User: My target is a bacterial histidine kinase, possibly just one domain of it: MATILIVEDNEKNMKLVRDILQHDGHVTLEATTGGEGLRLVAAARPDLVLLDIQLPDMDGIAVLRGIRANPALDATPVLAVSASVMPDERLKVVDSGFDALITKPIQLRQFRETVRRFLHKGRDRTDGTDSQDPPPHTP

The starting design is a 66-residue minibinder: PSLQTRMMPYIFYLIEEIEGSSDKAERQMYIDKLERAIKAFDALFPDDSHLDWYYEQLRIFQEQNQ

Computed backbone of the complex, before any changes:
């Protein structure tokens, strides 16, 4: 069980992500604007942030930079959520400092496994000899 | 828990079985079950916000399993 912040302005998308995560036994915090997201991440220090890149008040990259500017949040995984699938847009998201990109429409198994992986990775900052590589991803 | 809430885990289960199956005939069996489950859910709860996503998943799976 973890606390996950969802930053998403679309009610249908918010409900879908909420219901998936709560089915997995997680607690969700929900923000519909980037500013609300920044306030909640600082106040609640969630274990993971799911951040829609397209928000009504600011772009998701600006929200990410606000999170990364706070040293207390250095270990917090931030996963981008985007409808974009173009390779150059995907590269831009990764180059901005997101820990992963989740594309819409959400693929349920991959989404749940990605969230689970970064919850473990964000909590286990010591890499010992027991390295457990994520499944290989060949571009 | 309401019927609406209880049907969601079954639909999620079917989606994950399809995503994880490597056998075309097995995938088609689960796709057929998913279609029936979504249509039953739609008939009962036509305003549920998940319906667009359910039908998009079904469409994707049907195209992939051609």
């Amino acid at each position: 069980m973890a606390t996950i912040l969802i930053v998403e302005d679309n009610e249908k998308n918010m409900k879908l992500v909420r219901d998936i995560l709560q089915h997995d036994g997680h607690v969700t915090l929900e923000a519909t604007t980037g500013g609300e997201g920044l306030r909640l991440v600082a106040a609640a220090r969630p274990d993971l942030v799911l951040l829609d890149i397209q928000l009504p008040d600011m772009d998701g990259i600006a929200v990410l930079r606000g999170i990364r500017a706070n040293p207390a949040l250095d270990a917090t995984p931030v996963l981008a959520v985007s409808a974009s699938v173009m390779p150059d847009e995907r590269l831009k998201v990764v180059d901005s400092g997101f820990d992963a990109l989740i594309t819409k429409p959400i693929q349920l198994r991959q989404f749940r496994e990605t969230v689970r992986r970064f919850l473990h990775k964000g909590r286990d900052r010591t890499d010992g000899t027991d390295s457990q590589d994520p499944p290989p991803h060949t571009p | 828990p309401s019927l609406q809430t209880r049907m969601m885990p079954y639909i999620f289960y079917l989606i994950e079985e399809i995503e994880g199956s490597s056998d075309k005939a097995e995938r088609q069996m689960y796709i057929d079950k998913l279609e029936r489950a979504i249509k039953a859910f739609d008939a009962l709860f036509p305003d549920d916000s998940h319906l667009d996503w359910y039908y998009e998943q079904l469409r994707i799976f049907q195209e992939q399993n051609q």

How does it sit?

Reply: Every structure and outcome here is computed, and none is measured. On binder helix 1, P9 meets target H23, while F12, I15, E16 and E19 surround target L108. On helix 3, H50 hydrogen-bonds to target D19, D52 pairs with target K12, and W53 lies against target L16 and L108. This design is our first baseline.

User: What does I15E do to complex formation?

Reply: It is predicted to be strongly disfavoured. I15 rests against target L108, and the mutant has no reliable placement. A charge probably suits that hydrophobic contact poorly.

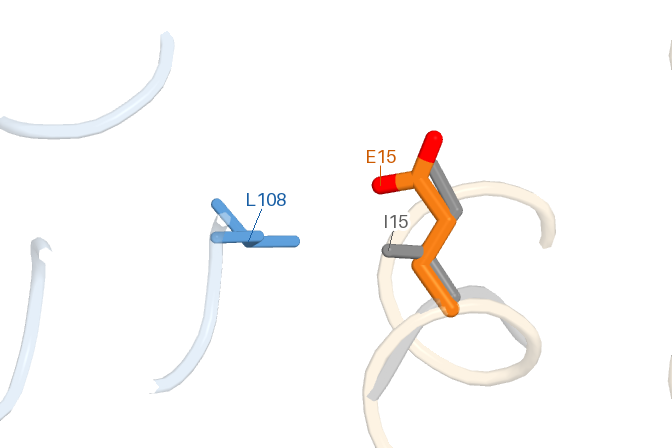
I15E overlaid on the baseline pose by target L108, with the old side chain gray, the new one orange and the target blue. Throughout, dashed lines are the polar contacts of just the one model drawn; the discussion ignores those that don't recur across predictions.

User: Should F12V/E19M be avoided?

Reply: Yes, predicted binding drops sharply. F12 covers target I20 and L108, and E19 hydrogen-bonds to the target backbone at L108 and R109. Valine's short reach or methionine's poor hydrogen bonding could explain why no clear pose emerges.

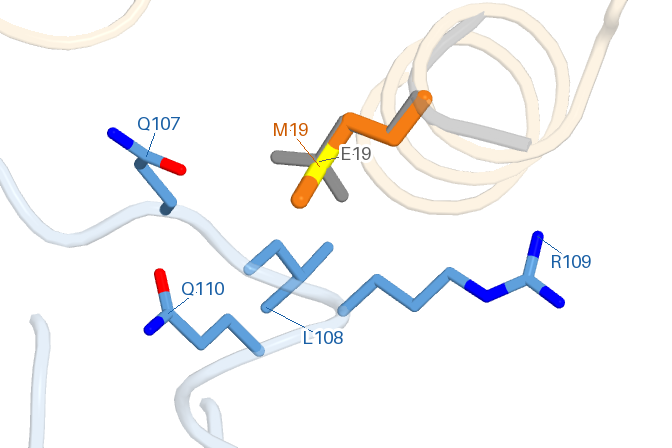
E19M overlaid on the baseline pose near target L108 and R109.

User: Is I15D/W53V/Q57N a stronger or weaker binder than the baseline?

Reply: Much weaker, as modelled, with no settled pose. It puts a charge by target L108, shrinks the tryptophan and shortens Q57. Both W53 and Q57 hydrogen-bond to the target's I106 backbone in the baseline, so any of the three mutations could be responsible.

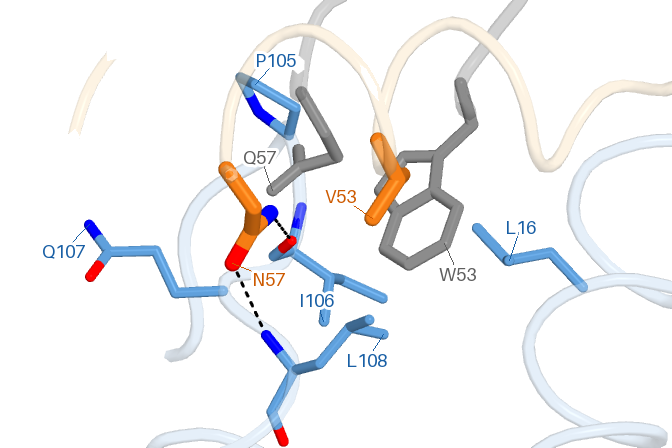
W53V/Q57N near target L16, I106 and L108.

User: Your verdict on F12Y/E16K: tighter, looser or the same?

Reply: Far looser in the prediction, and its position is uncertain. E16 forms a salt bridge with target R112, which lysine would likely repel. Tyrosine also brings a hydroxyl toward hydrophobic target I20 and L108.

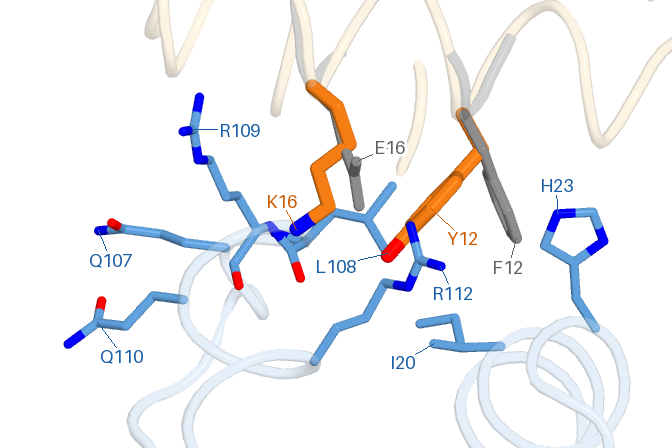
F12Y/E16K overlaid on the baseline pose near target I20, L108 and R112.

User: How does E16W affect complex formation?

Reply: It is computed to be heavily disfavoured, leaving no convincing pose. E16 lies along target L108, R109 and R112. Tryptophan cannot replace its salt bridge and may be too bulky there.

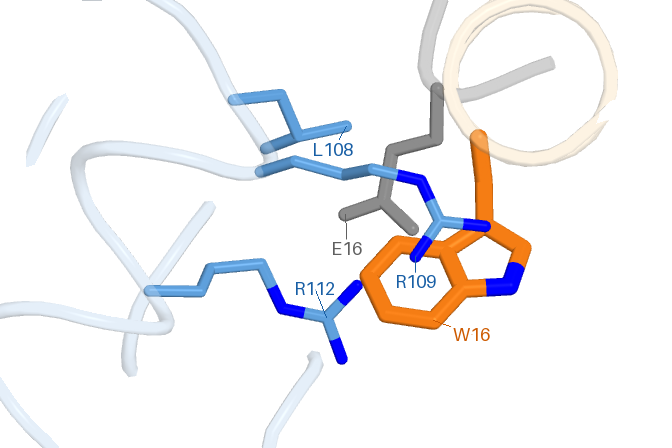
E16W beside target L108, R109 and R112.

User: Should I avoid M8I/F12L/D48F?

Reply: Yes, predicted binding falls. I8 sits more firmly on target D19 than M8 does, and F48 newly grazes it. L12 keeps target I20 and L108 and adds H23. However, P9 loses target H23, and E16 slips off target L108 and R109, which may outweigh those gains.

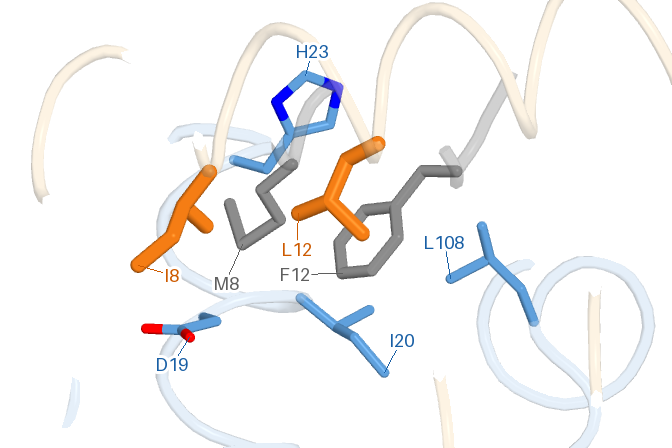
M8I/F12L near target D19, I20, H23 and L108.

User: Is I15L/D52E/E56F stronger or weaker?

Reply: Neither; predicted binding is about equal, so the baseline stays. L15 still contacts target L108, and F56 keeps target P105, but E52 loses the salt bridge to target K12. E19 stops packing against target L108, though new hydrogen bonds, from E19 to the target's Q110 backbone and Q57 to target Q107, may compensate.

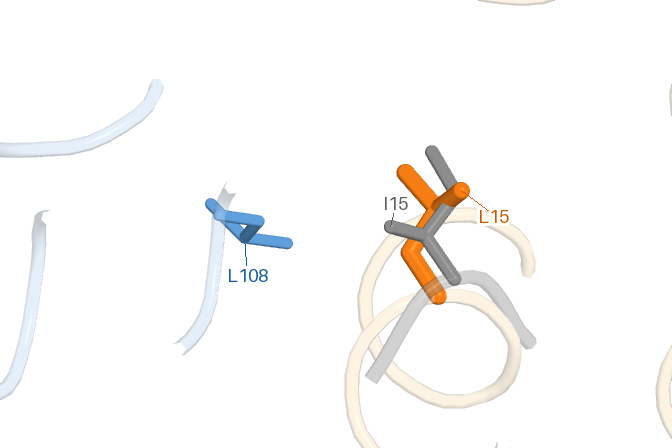
I15L beside target L108.

User: Tighter, looser or the same for F12Y/E56R?

Reply: Much looser, by prediction. F12 normally meets target I20 and L108, and E56 meets target P105. The mutant cannot be placed reliably, so contacts don't reveal whether the hydroxyl or the charge reversal matters more.

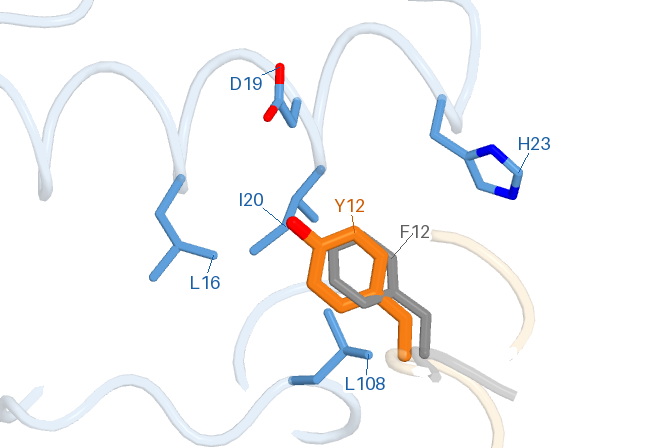
F12Y near target I20, H23 and L108.

User: What is expected for complex formation with E19Y?

Reply: It is predicted to be strongly disfavoured, with no dependable pose. E19 hydrogen-bonds to the backbone of target L108 and R109, where a helix begins. Carboxylates suit the exposed amides at such helix ends, and tyrosine probably cannot cap them as well.

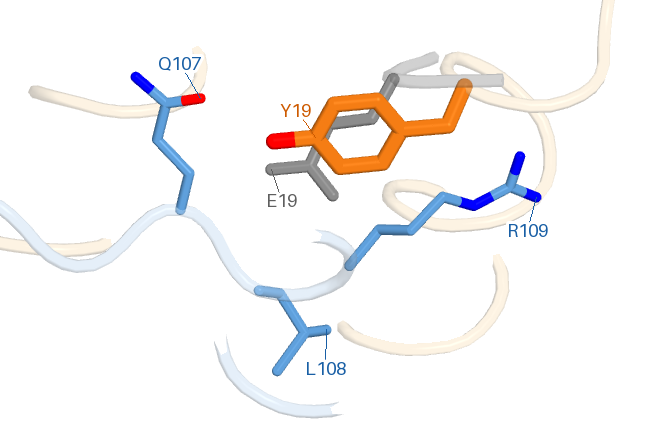
E19Y near target Q107, L108 and R109.

User: Is F12V/E16Y/Q57E one to avoid?

Reply: Yes, modelled binding falls steeply and the pose is unresolved. It removes the ring against target I20, the charge facing target R112 and the amide that bonds to the target's I106 backbone. Their effects can't be separated.

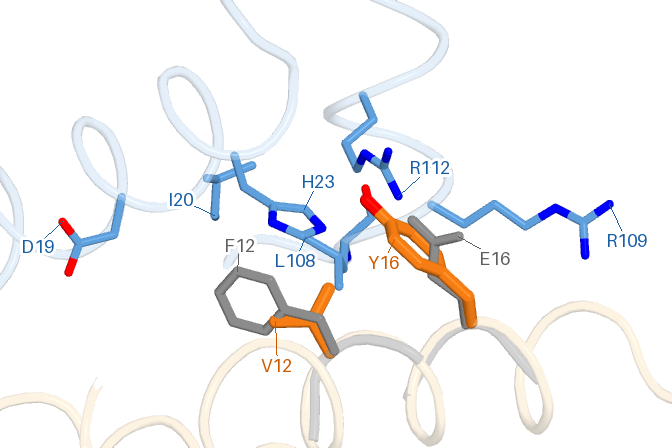
F12V/E16Y overlaid on the baseline pose near target I20, L108 and R112.

User: Which describes F12Y/I15M, stronger or weaker?

Reply: Far weaker in the prediction, without a trustworthy placement. Both original residues touch target L108. Every mutant containing F12Y fares badly, suggesting the hydroxyl is unwelcome, although none isolates it.

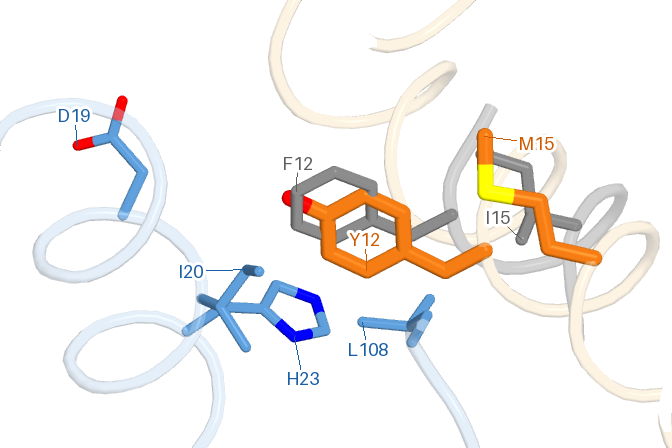
F12Y/I15M near target I20, H23 and L108.

User: What is the verdict on F12L/Q57M?

Reply: Tighter, as predicted, and it becomes the baseline. M57 trades glutamine's hydrogen bond to the target's I106 backbone for packing against target P105. L12 keeps target L108 but loses I20, and E16 packs less against target L108 and R112. Methionine on the nonpolar proline ring plausibly offsets those losses, but it isn't tested alone.

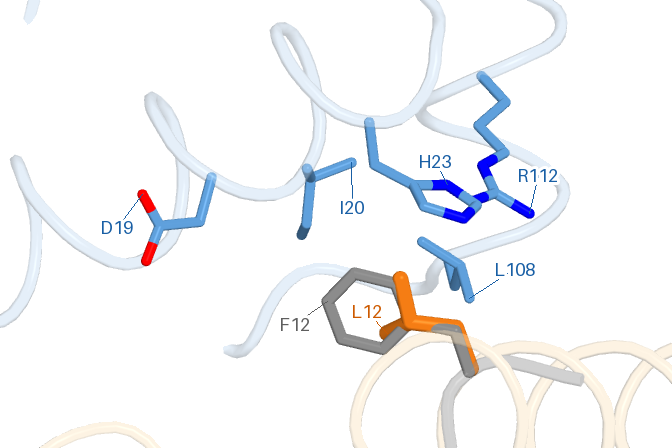
F12L near target I20, H23 and L108.

User: How does P9Y/L12F/H50N affect complex formation?

Reply: It is predicted to be strongly favoured. Y9 takes over proline's contact with target H23, and the restored F12 spans target D19, I20, H23 and L108. N50 keeps target L16 and the hydrogen bond to D19 but leaves K15, which now forms a salt bridge with binder D48. E16 regains its lost packing too. The gain may be shared, and the baseline is now the start plus P9Y/H50N/Q57M.

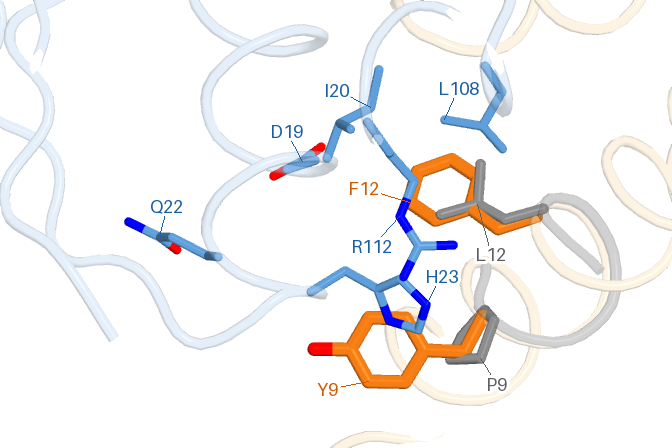
P9Y/L12F near target D19, I20, H23 and L108.

User: Should F12I be avoided?

Reply: Yes, expected binding drops greatly. I12 holds target H23 and L108 but loses D19 and I20, and E16 again loses packing against target L108 and R112. The smaller, branched side chain seems to fill this site less well than the ring.

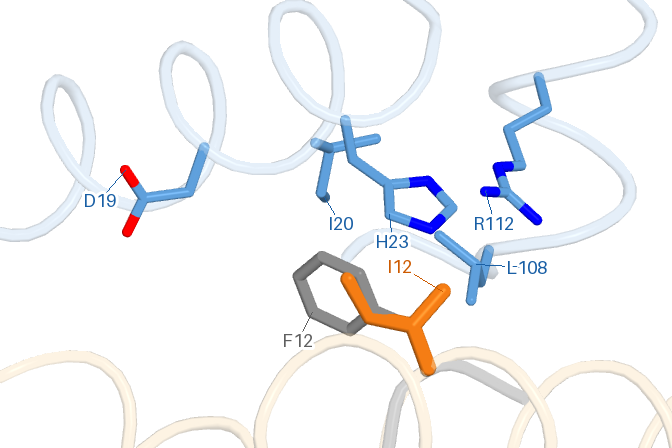
F12I near target D19, I20, H23 and L108.

User: Does L44K make a stronger or weaker binder?

Reply: A stronger one, as computed, so it joins the baseline. Position 44 is on binder helix 2, and neither side chain touches the target consistently. The contacts don't explain the gain.

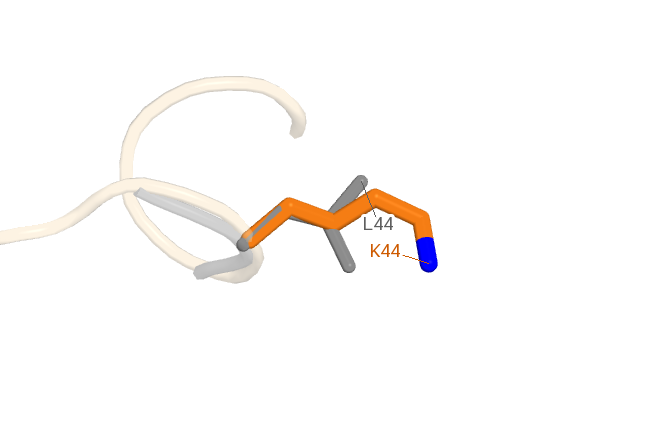
L44K, with no target residue close enough to draw.

User: Is Y9H/F12G/W53V tighter, looser or the same?

Reply: Predicted to be far looser, with no clear pose. It shrinks the ring against target H23 and strips both aromatics from target L108, probably hollowing out the interface. Glycine may also weaken helix 1.

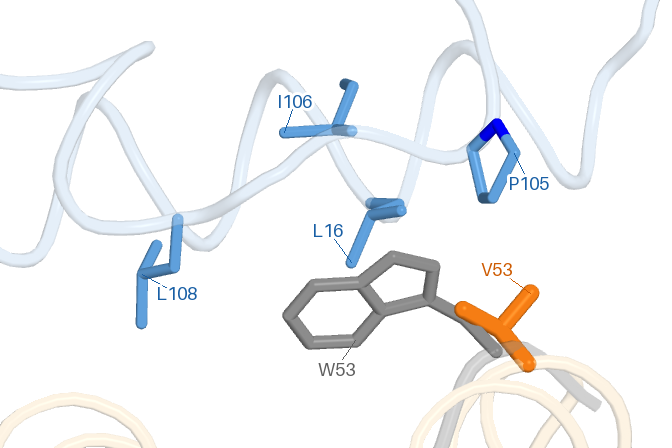
W53V overlaid on the baseline pose near target L16, I106 and L108.

User: What happens to complex formation with F12D/E16D?

Reply: It is modelled as heavily disfavoured, and the binder has no definite position. D12 puts a charge where the ring meets target I20, L108 and acidic D19. D16 stays negative but may be too short to reach target R112.

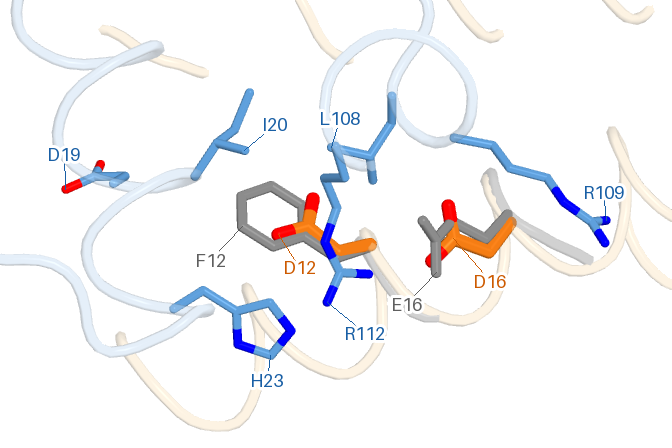
F12D/E16D overlaid on the baseline pose near target D19, L108 and R112.

User: Should I avoid E19S/N50H?

Reply: Yes, predicted binding falls sharply, leaving no reliable pose. Serine is probably too short for E19's bonds to the target backbone at L108 and R109. Histidine bonds to target D19 in the starting design, so E19S is the likelier cause, though N50H may contribute.

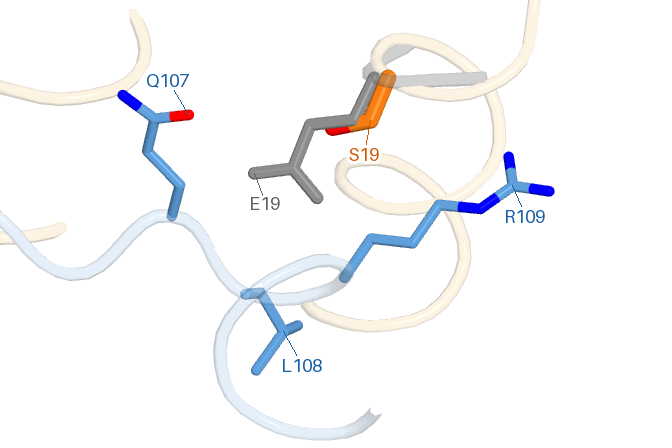
E19S overlaid on the baseline pose near target Q107, L108 and R109.

User: Which design is best overall?

Reply: The one carrying P9Y/L44K/H50N/Q57M, which has a confidently modelled interface and is predicted to bind far better than the start: PSLQTRMMYYIFYLIEEIEGSSDKAERQMYIDKLERAIKAFDAKFPDDSNLDWYYEMLRIFQEQNQ

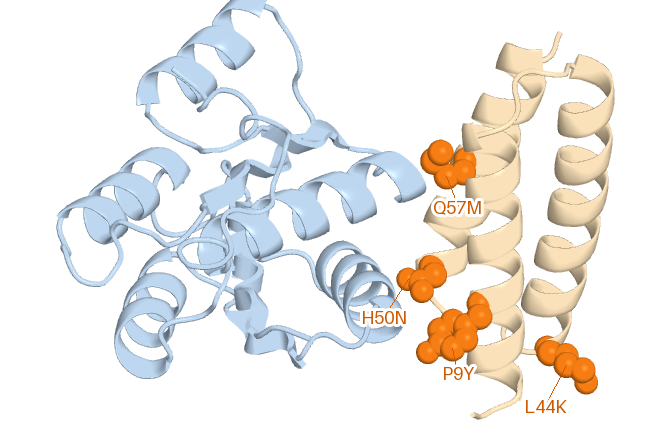
The final complex, with the target pale blue, the binder pale orange and side chains that differ from the start as orange spheres.

User: What does this target want from a binder?

Reply: The predictions favour hydrophobic packing around target L108, supplied by binder F12, I15 and W53. Phenylalanine looks best at 12, although leucine can be tolerated there and at 15. Beside this core they favour two glutamates, E16 for target R112 and E19 for the target backbone at L108 and R109.

At the edges, the preferred combination has aromatic Y9 on target H23, small polar N50 bonding to target D19, nonpolar M57 on target P105, and acidic D48 and D52 facing target K15 and K12. None of these is tested alone. K44 helps without a steady contact.

The predictions argue against charge at 15, isoleucine at 12, and aromatics replacing either glutamate. Less directly, the combined mutants warn against small, charged or hydroxyl-bearing side chains at 12, and against shrinking W53.